Student: The target is an Enterobacterales polysaccharide deacetylase family protein: MKRIHLSFDDGPHPVNTLQILETLKEYNIKATFFVLGERVKNYGSIVEEIIAEGHRVGNHTYDHKDLTTLSEQEITDEIRTTEKLIAQHAPVDHIIRPPYGSRNTKVNNGACNLNCVSACF
The starting 68-residue minibinder is: MIFLSDKGKRSKPVSVNYFREIIERIKKLESKGYDPSEAIEIIMKIVDKLEKIGVLDSDMKMYIELED

Backbone model:
């Protein structure tokens, strides 16, 4: 076993994300943070801190809906709105992890329309 | 809790204790032909720290992907 990849969903959180950053720094480990757009609205400075410490920021949609329950347009809106919020604080990396790991053809098409790469976990 | 993906398989939720058991099995298999990877040691330290300070009981979900 030679490689391990870490990621964290549902942030930024005003306490827990900072605790994770401190721990990752202690061990000199980088991770990907898949953030919710509604949280980025309130905690954009934490997104900036994630980037400043060498991590990646990915898209976890706006409000953690199950994308398979949405229309293709609603999926695009969830991803695009969050992408715009992230862009105020960080480079856009075009990676997404769908909430609940839920994917289908509509979800894949909505991500492709925005040139996003889905992280499937 | 932790979401664990092994060898590219879909991630599954596991408890920290179950994750420790998985890591101990990997260490035993690796020791039969080679040293445990440094990455395995570091990830256990991170998991132990995050568990101790309560992060793994929060809204934040931790995903770990293991590759050969």
């Amino acid at each position: 076993m030679k490689r391990i990849h870490l990621s964290f969903d549902d942030g930024p959180h005003p306490v827990n994300t900072l605790q994770i950053l401190e721990t990752l720094k202690e061990y000199n480990i980088k991770a990907t943070f898949f953030v919710l757009g509604e949280r980025v609205k309130n905690y954009g400075s934490i997104v900036e801190e994630i980037i400043a410490e060498g991590h990646r920021v990915g898209n976890h949609t706006y409000d953690h809906k199950d994308l398979t329950t949405l229309s293709e347009q609603e999926i695009t809106d969830e991803i695009r709105t969050t992408e715009k919020l992230i862009a105020q604080h960080a480079p856009v990396d075009h990676i997404i992890r769908p909430p609940y790991g839920s994917r289908n053809t509509k979800v894949n098409n909505g991500a492709c329309n925005l040139n996003c790469v889905s992280a499937c976990f | 809790m932790i979401f664990l993906s092994d060898k590219g398989k879909r991630s599954k939720p596991v408890s920290v204790n179950y994750f420790r058991e998985i890591i101990e099995r990997i260490k035993k298999l690796e020791s039969k032909g080679y040293d445990p990877s440094e990455a395995i040691e570091i990830i256990m330290k991170i998991v132990d720290k995050l568990e101790k300070i309560g992060v793994l009981d929060s809204d934040m979900k931790m995903y770990i992907e293991l590759e050969d």
Where do they meet?

Tutor: The binder's second helix lies against target I4, I20, T23 and Y27, while its last strand pairs with the target's R3–D9 strand. All structures and binding changes here are computed, not measured.

Student: Binder A39 packs against target I4. What is predicted for A39I?

Tutor: Decline. Isoleucine still touches I4, but binder R10 and S11 lose their hold on target G101 and F121. The extra bulk may shift the binder.

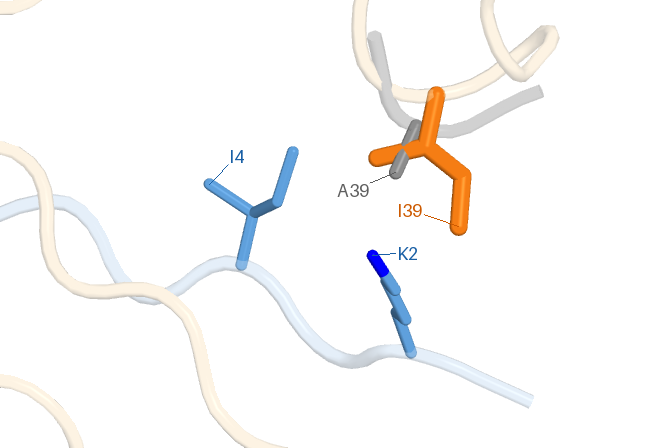
A39I beside target K2 and I4, with the old side chain gray, the new orange and target residues blue. Dashes in these pictures mark polar contacts in a single prediction; the text goes by what most predictions agree on, which may be fewer bonds.

Student: Binder D59 forms a salt bridge with target R39. Is the target held less tightly after D59P?

Tutor: No, more tightly, by prediction. Proline only grazes target D9, D10, H13 and N16, so it may help by stiffening its loop. This becomes the working design.

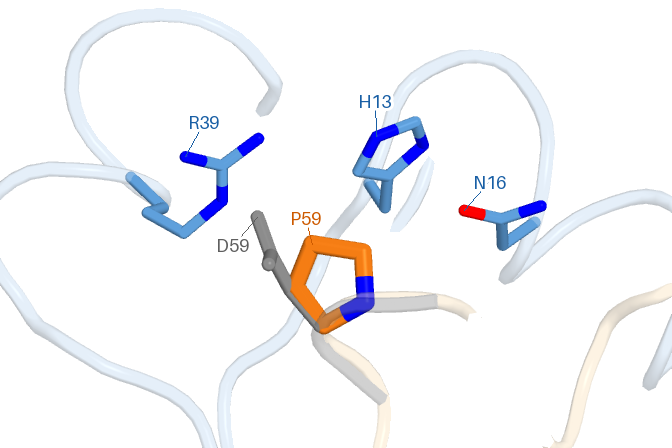
D59P with target H13, N16 and R39.

Student: Binder F3 has no steady contact, I43 touches target I4 and L6, and K61 bonds to D9's backbone and pairs with D10. Are F3I, I43M and K61Q likely to hurt?

Tutor: No, predicted binding stays about the same. M43 keeps I4 and Q61 keeps the backbone bond, so the lost salt bridge seems dispensable. None is carried forward.

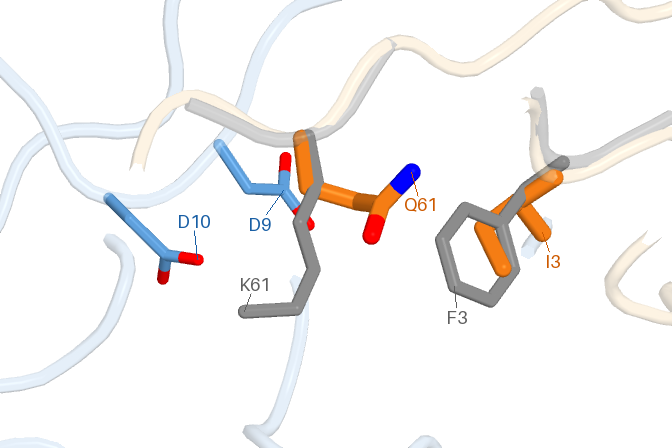
K61Q and F3I, with target D9 and D10.

Student: Binder K12 lacks steady contact, I53 touches target Q19, and P59 skims the surface. Would K12L, I53L and P59D tighten or loosen the grip?

Tutor: Loosen it, the model says. L53 still touches Q19, and D59 only brushes D10. Undoing the helpful proline is a plausible cause, though the other substitutions may contribute.

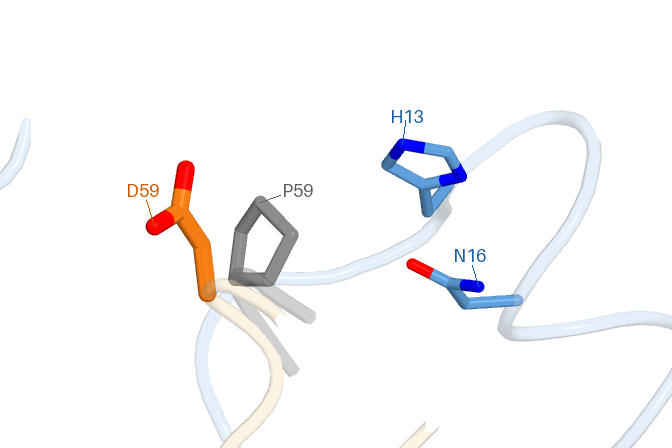
P59D with target H13 and N16.

Student: Binder I42 touches target Y27 and I29, K49 meets T23 and E26, and L50 covers F8, I20 and T23. Would skipping I42L, K49T and L50T mean missing a better binder?

Tutor: No, predicted binding falls sharply. The binder shifts, and all three positions lose steady contact. Threonines are probably too short and polar for this surface, but no substitution is isolated.

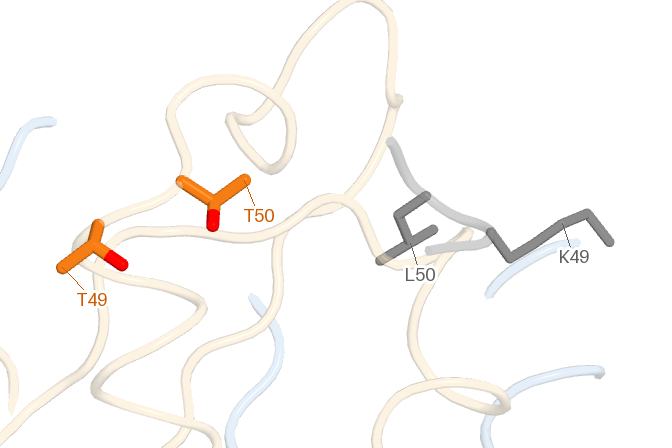
L50T and K49T, with the earlier binder superimposed.

Student: Binder V55 rests on target Q19 and I20. How does V55L alter recognition?

Tutor: Predicted recognition worsens greatly. Leucine touches N16 and Q19 but leaves I20, and binder I46 loses target L24. The longer side chain apparently fits poorly.

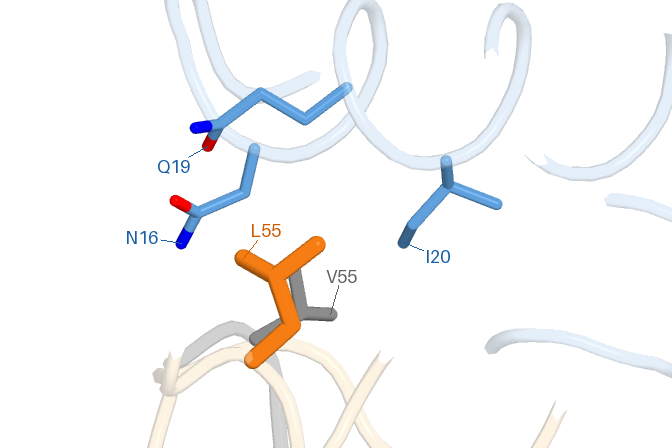
V55L with target N16, Q19 and I20.

Student: Binder S11 touches target F121, I42 touches Y27 and I29, and K61 engages D9 and D10. A verdict on S11D, I42V and K61V?

Tutor: Decline, as modelled. V42 keeps both partners, D11 hardly reaches F121, and V61 retains only the backbone bond. Losing the D10 salt bridge is tolerated with glutamine, so that alone is an unlikely explanation.

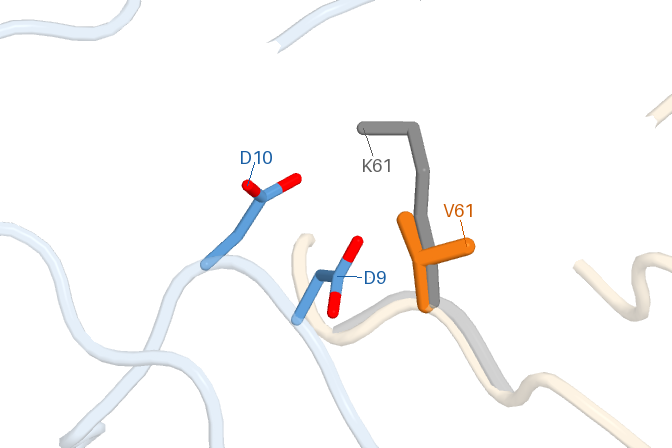
K61V with target D9 and D10.

Student: Binder K7 grazes target K2, I26 packs against it, and M62 covers L6 and F8. Is binding weaker after K7Q, I26L and M62E?

Tutor: Yes, much weaker by prediction, with no reliable bound arrangement. Burying glutamate against hydrophobic residues would be costly, making M62E the leading suspect.

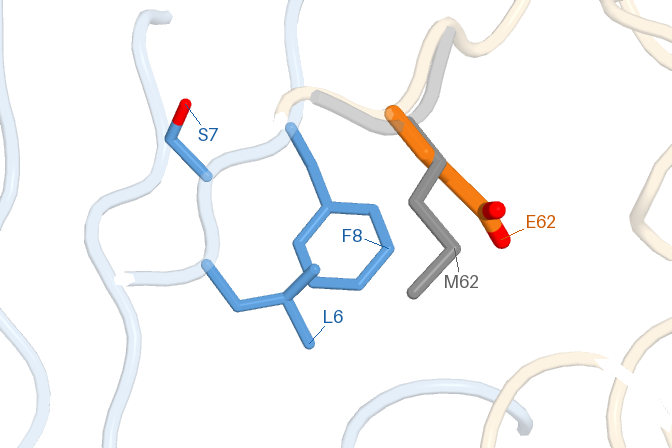
M62E with target L6, S7 and F8.

Student: Binder D6 forms a salt bridge with target K2, I43 touches I4 and L6, and M62 touches L6 and F8. Do D6L, I43M and M62I harm the interaction?

Tutor: No, they are expected to help. L6 in the binder has no steady contact, M43 keeps I4, I62 keeps F8, and binder I46 gains target L6. Isoleucine suits strands and stays hydrophobic, which may matter, but the credit is shared. All three join the working design.

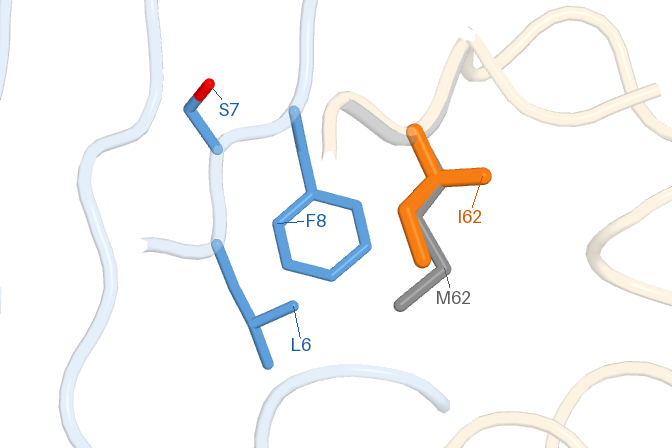
M62I with target L6, S7 and F8.

Student: Binder D57 sits in a loop without steady target contact. Would D57F tighten or loosen the grip?

Tutor: Loosen it greatly, in the prediction. Phenylalanine finds no partner, and binder R10 slips off target F121. That hardly explains so large a loss; perhaps aspartate supports the loop's shape.

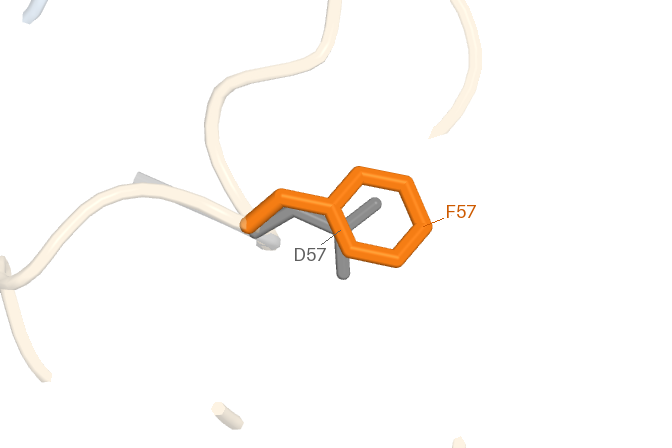
D57F on the binder.

Student: Binder G54 has no steady contact, K61 engages target D9 and D10, and Y63 pairs with S7 while touching D9, R97 and F121. Would dropping G54N, K61Q and Y63V forfeit a better binder?

Tutor: No, computed binding is far poorer, and no trustworthy complex emerges. K61Q is tolerated in an earlier design, so suspicion falls on losing tyrosine's broad ring or glycine's flexibility.

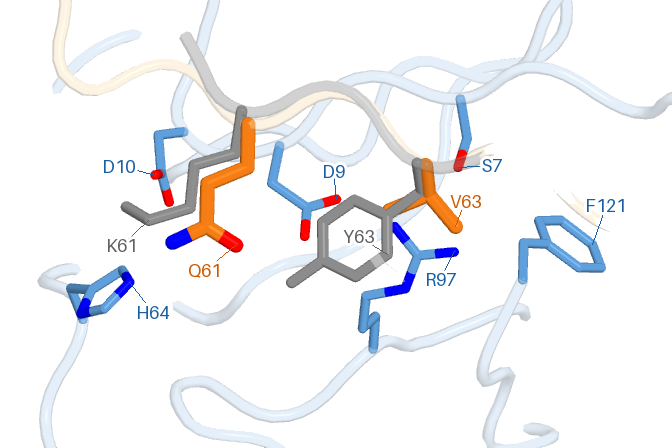
Y63V and K61Q with target S7, D9, D10, R97 and F121.

Student: Binder M60 nestles among target G11, H13, N16 and I20, between the noncontacting D57 and the D10 partner K61. What do D57F, M60I and K61Q do to recognition?

Tutor: It is predicted to worsen greatly, leaving the binder's placement uncertain. D57F is damaging alone, so this says little about isoleucine at 60.

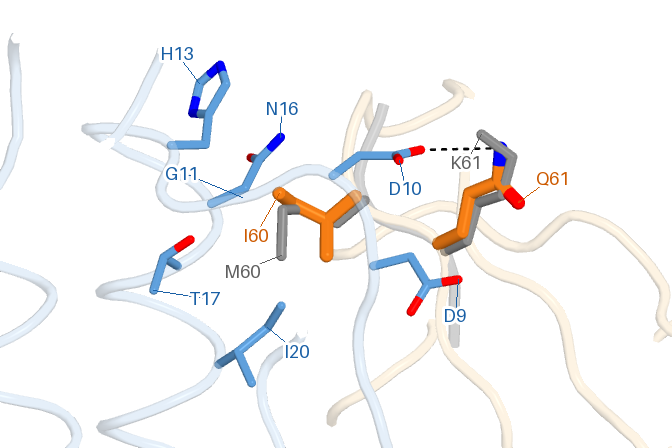
M60I and K61Q with target D9, D10, G11, H13, N16 and I20.

Student: Binder G33 is a loop residue with no steady contact. What effect does G33D have?

Tutor: None, essentially, is predicted. Aspartate also stays clear of the target, which probably explains it. The working design keeps glycine.

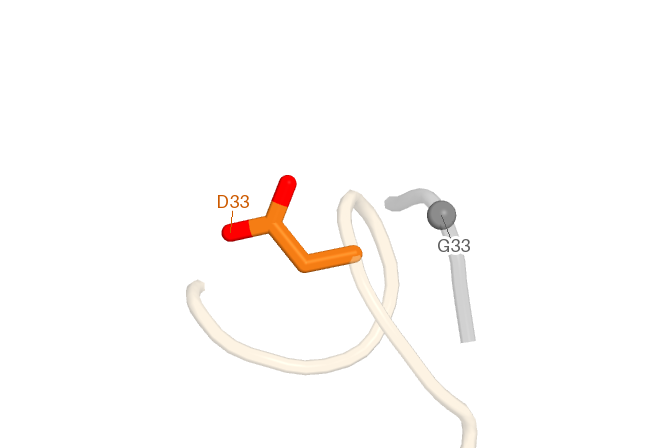
G33D, with the earlier binder superimposed.

Student: Binder R10 holds target G101 and F121, I64 touches L6, and E65 pairs with H5's backbone. Is the target bound less tightly after R10N, I64G and E65K?

Tutor: Yes, far less tightly according to the model, which finds no dependable way to dock it. Glycine could weaken the strand and uncover L6, while asparagine lacks arginine's reach. Their effects cannot be separated from that of E65K.

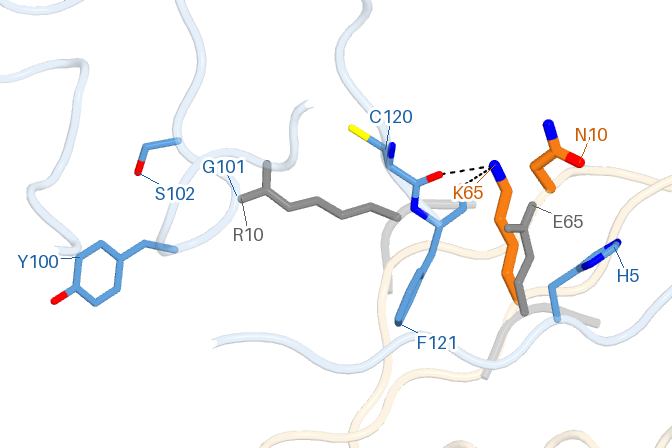
E65K and R10N with target H5, G101 and F121.

Student: Binder A39 touches target I4, while G33 and D57 lack steady contacts. Are G33D, A39R and D57F likely to hurt?

Tutor: Yes, badly, by prediction. D33 grazes target M1, and F57 now reaches N16 and I20. However, binder R39 and I40 leave target I4, and R10 loses G101 and F121. Arginine may suit that hydrophobic spot poorly, though D57F could account for the decline.

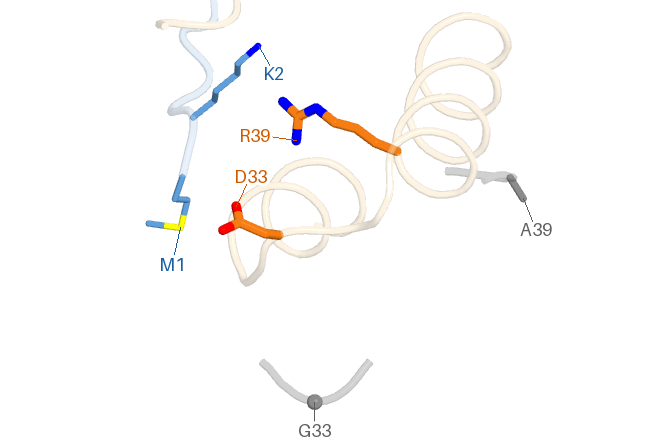
A39R and G33D beside target M1 and K2, with the earlier binder superimposed.

Student: Binder I42 touches target Y27 and I29. Would I42K tighten or loosen the grip?

Tutor: Neither, the model suggests. Lysine loses Y27 but keeps I29, probably through its hydrocarbon stem. The working design stays as it is.

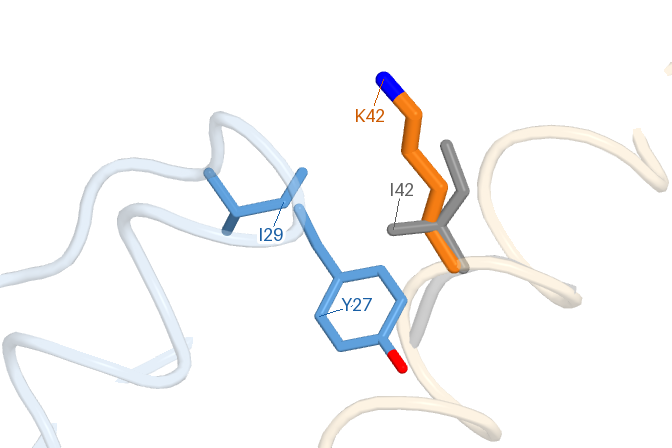
I42K with target Y27 and I29.

Student: Which design is best overall?

Tutor: The one carrying D6L, I43M, D59P and M62I, predicted to bind far better than the start: MIFLSLKGKRSKPVSVNYFREIIERIKKLESKGYDPSEAIEIMMKIVDKLEKIGVLDSPMKIYIELED

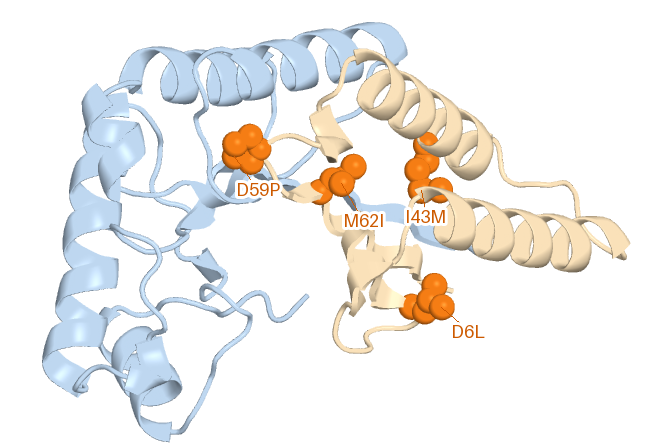
The final complex, target pale blue and binder pale orange, with substituted side chains as orange spheres.

Student: What does this target want from a binder?

Tutor: The predictions favor a binder strand, residues 61–67, paired backbone to backbone with the target's. Hydrophobic I62 and I64 cover target F8 and L6, and aromatic Y63 spans D9, R97 and F121. On the helix, they favor small A39 and hydrophobic M43 against target I4, with I46 and L50 covering the patch around I20, T23 and L24. In the binder's loops, they favor compact V55, aspartate at 57 and proline at 59, while M60 lies against target H13 and I20 and R10 reaches G101.

Binder positions 33, 42 and 61 accept some polar replacements. The predictions disfavor extra bulk at 39 and 55 and phenylalanine at 57. Less certainly, since those substitutions come in groups, they disfavor charge at 62 and smaller side chains at 50, 63 and 64.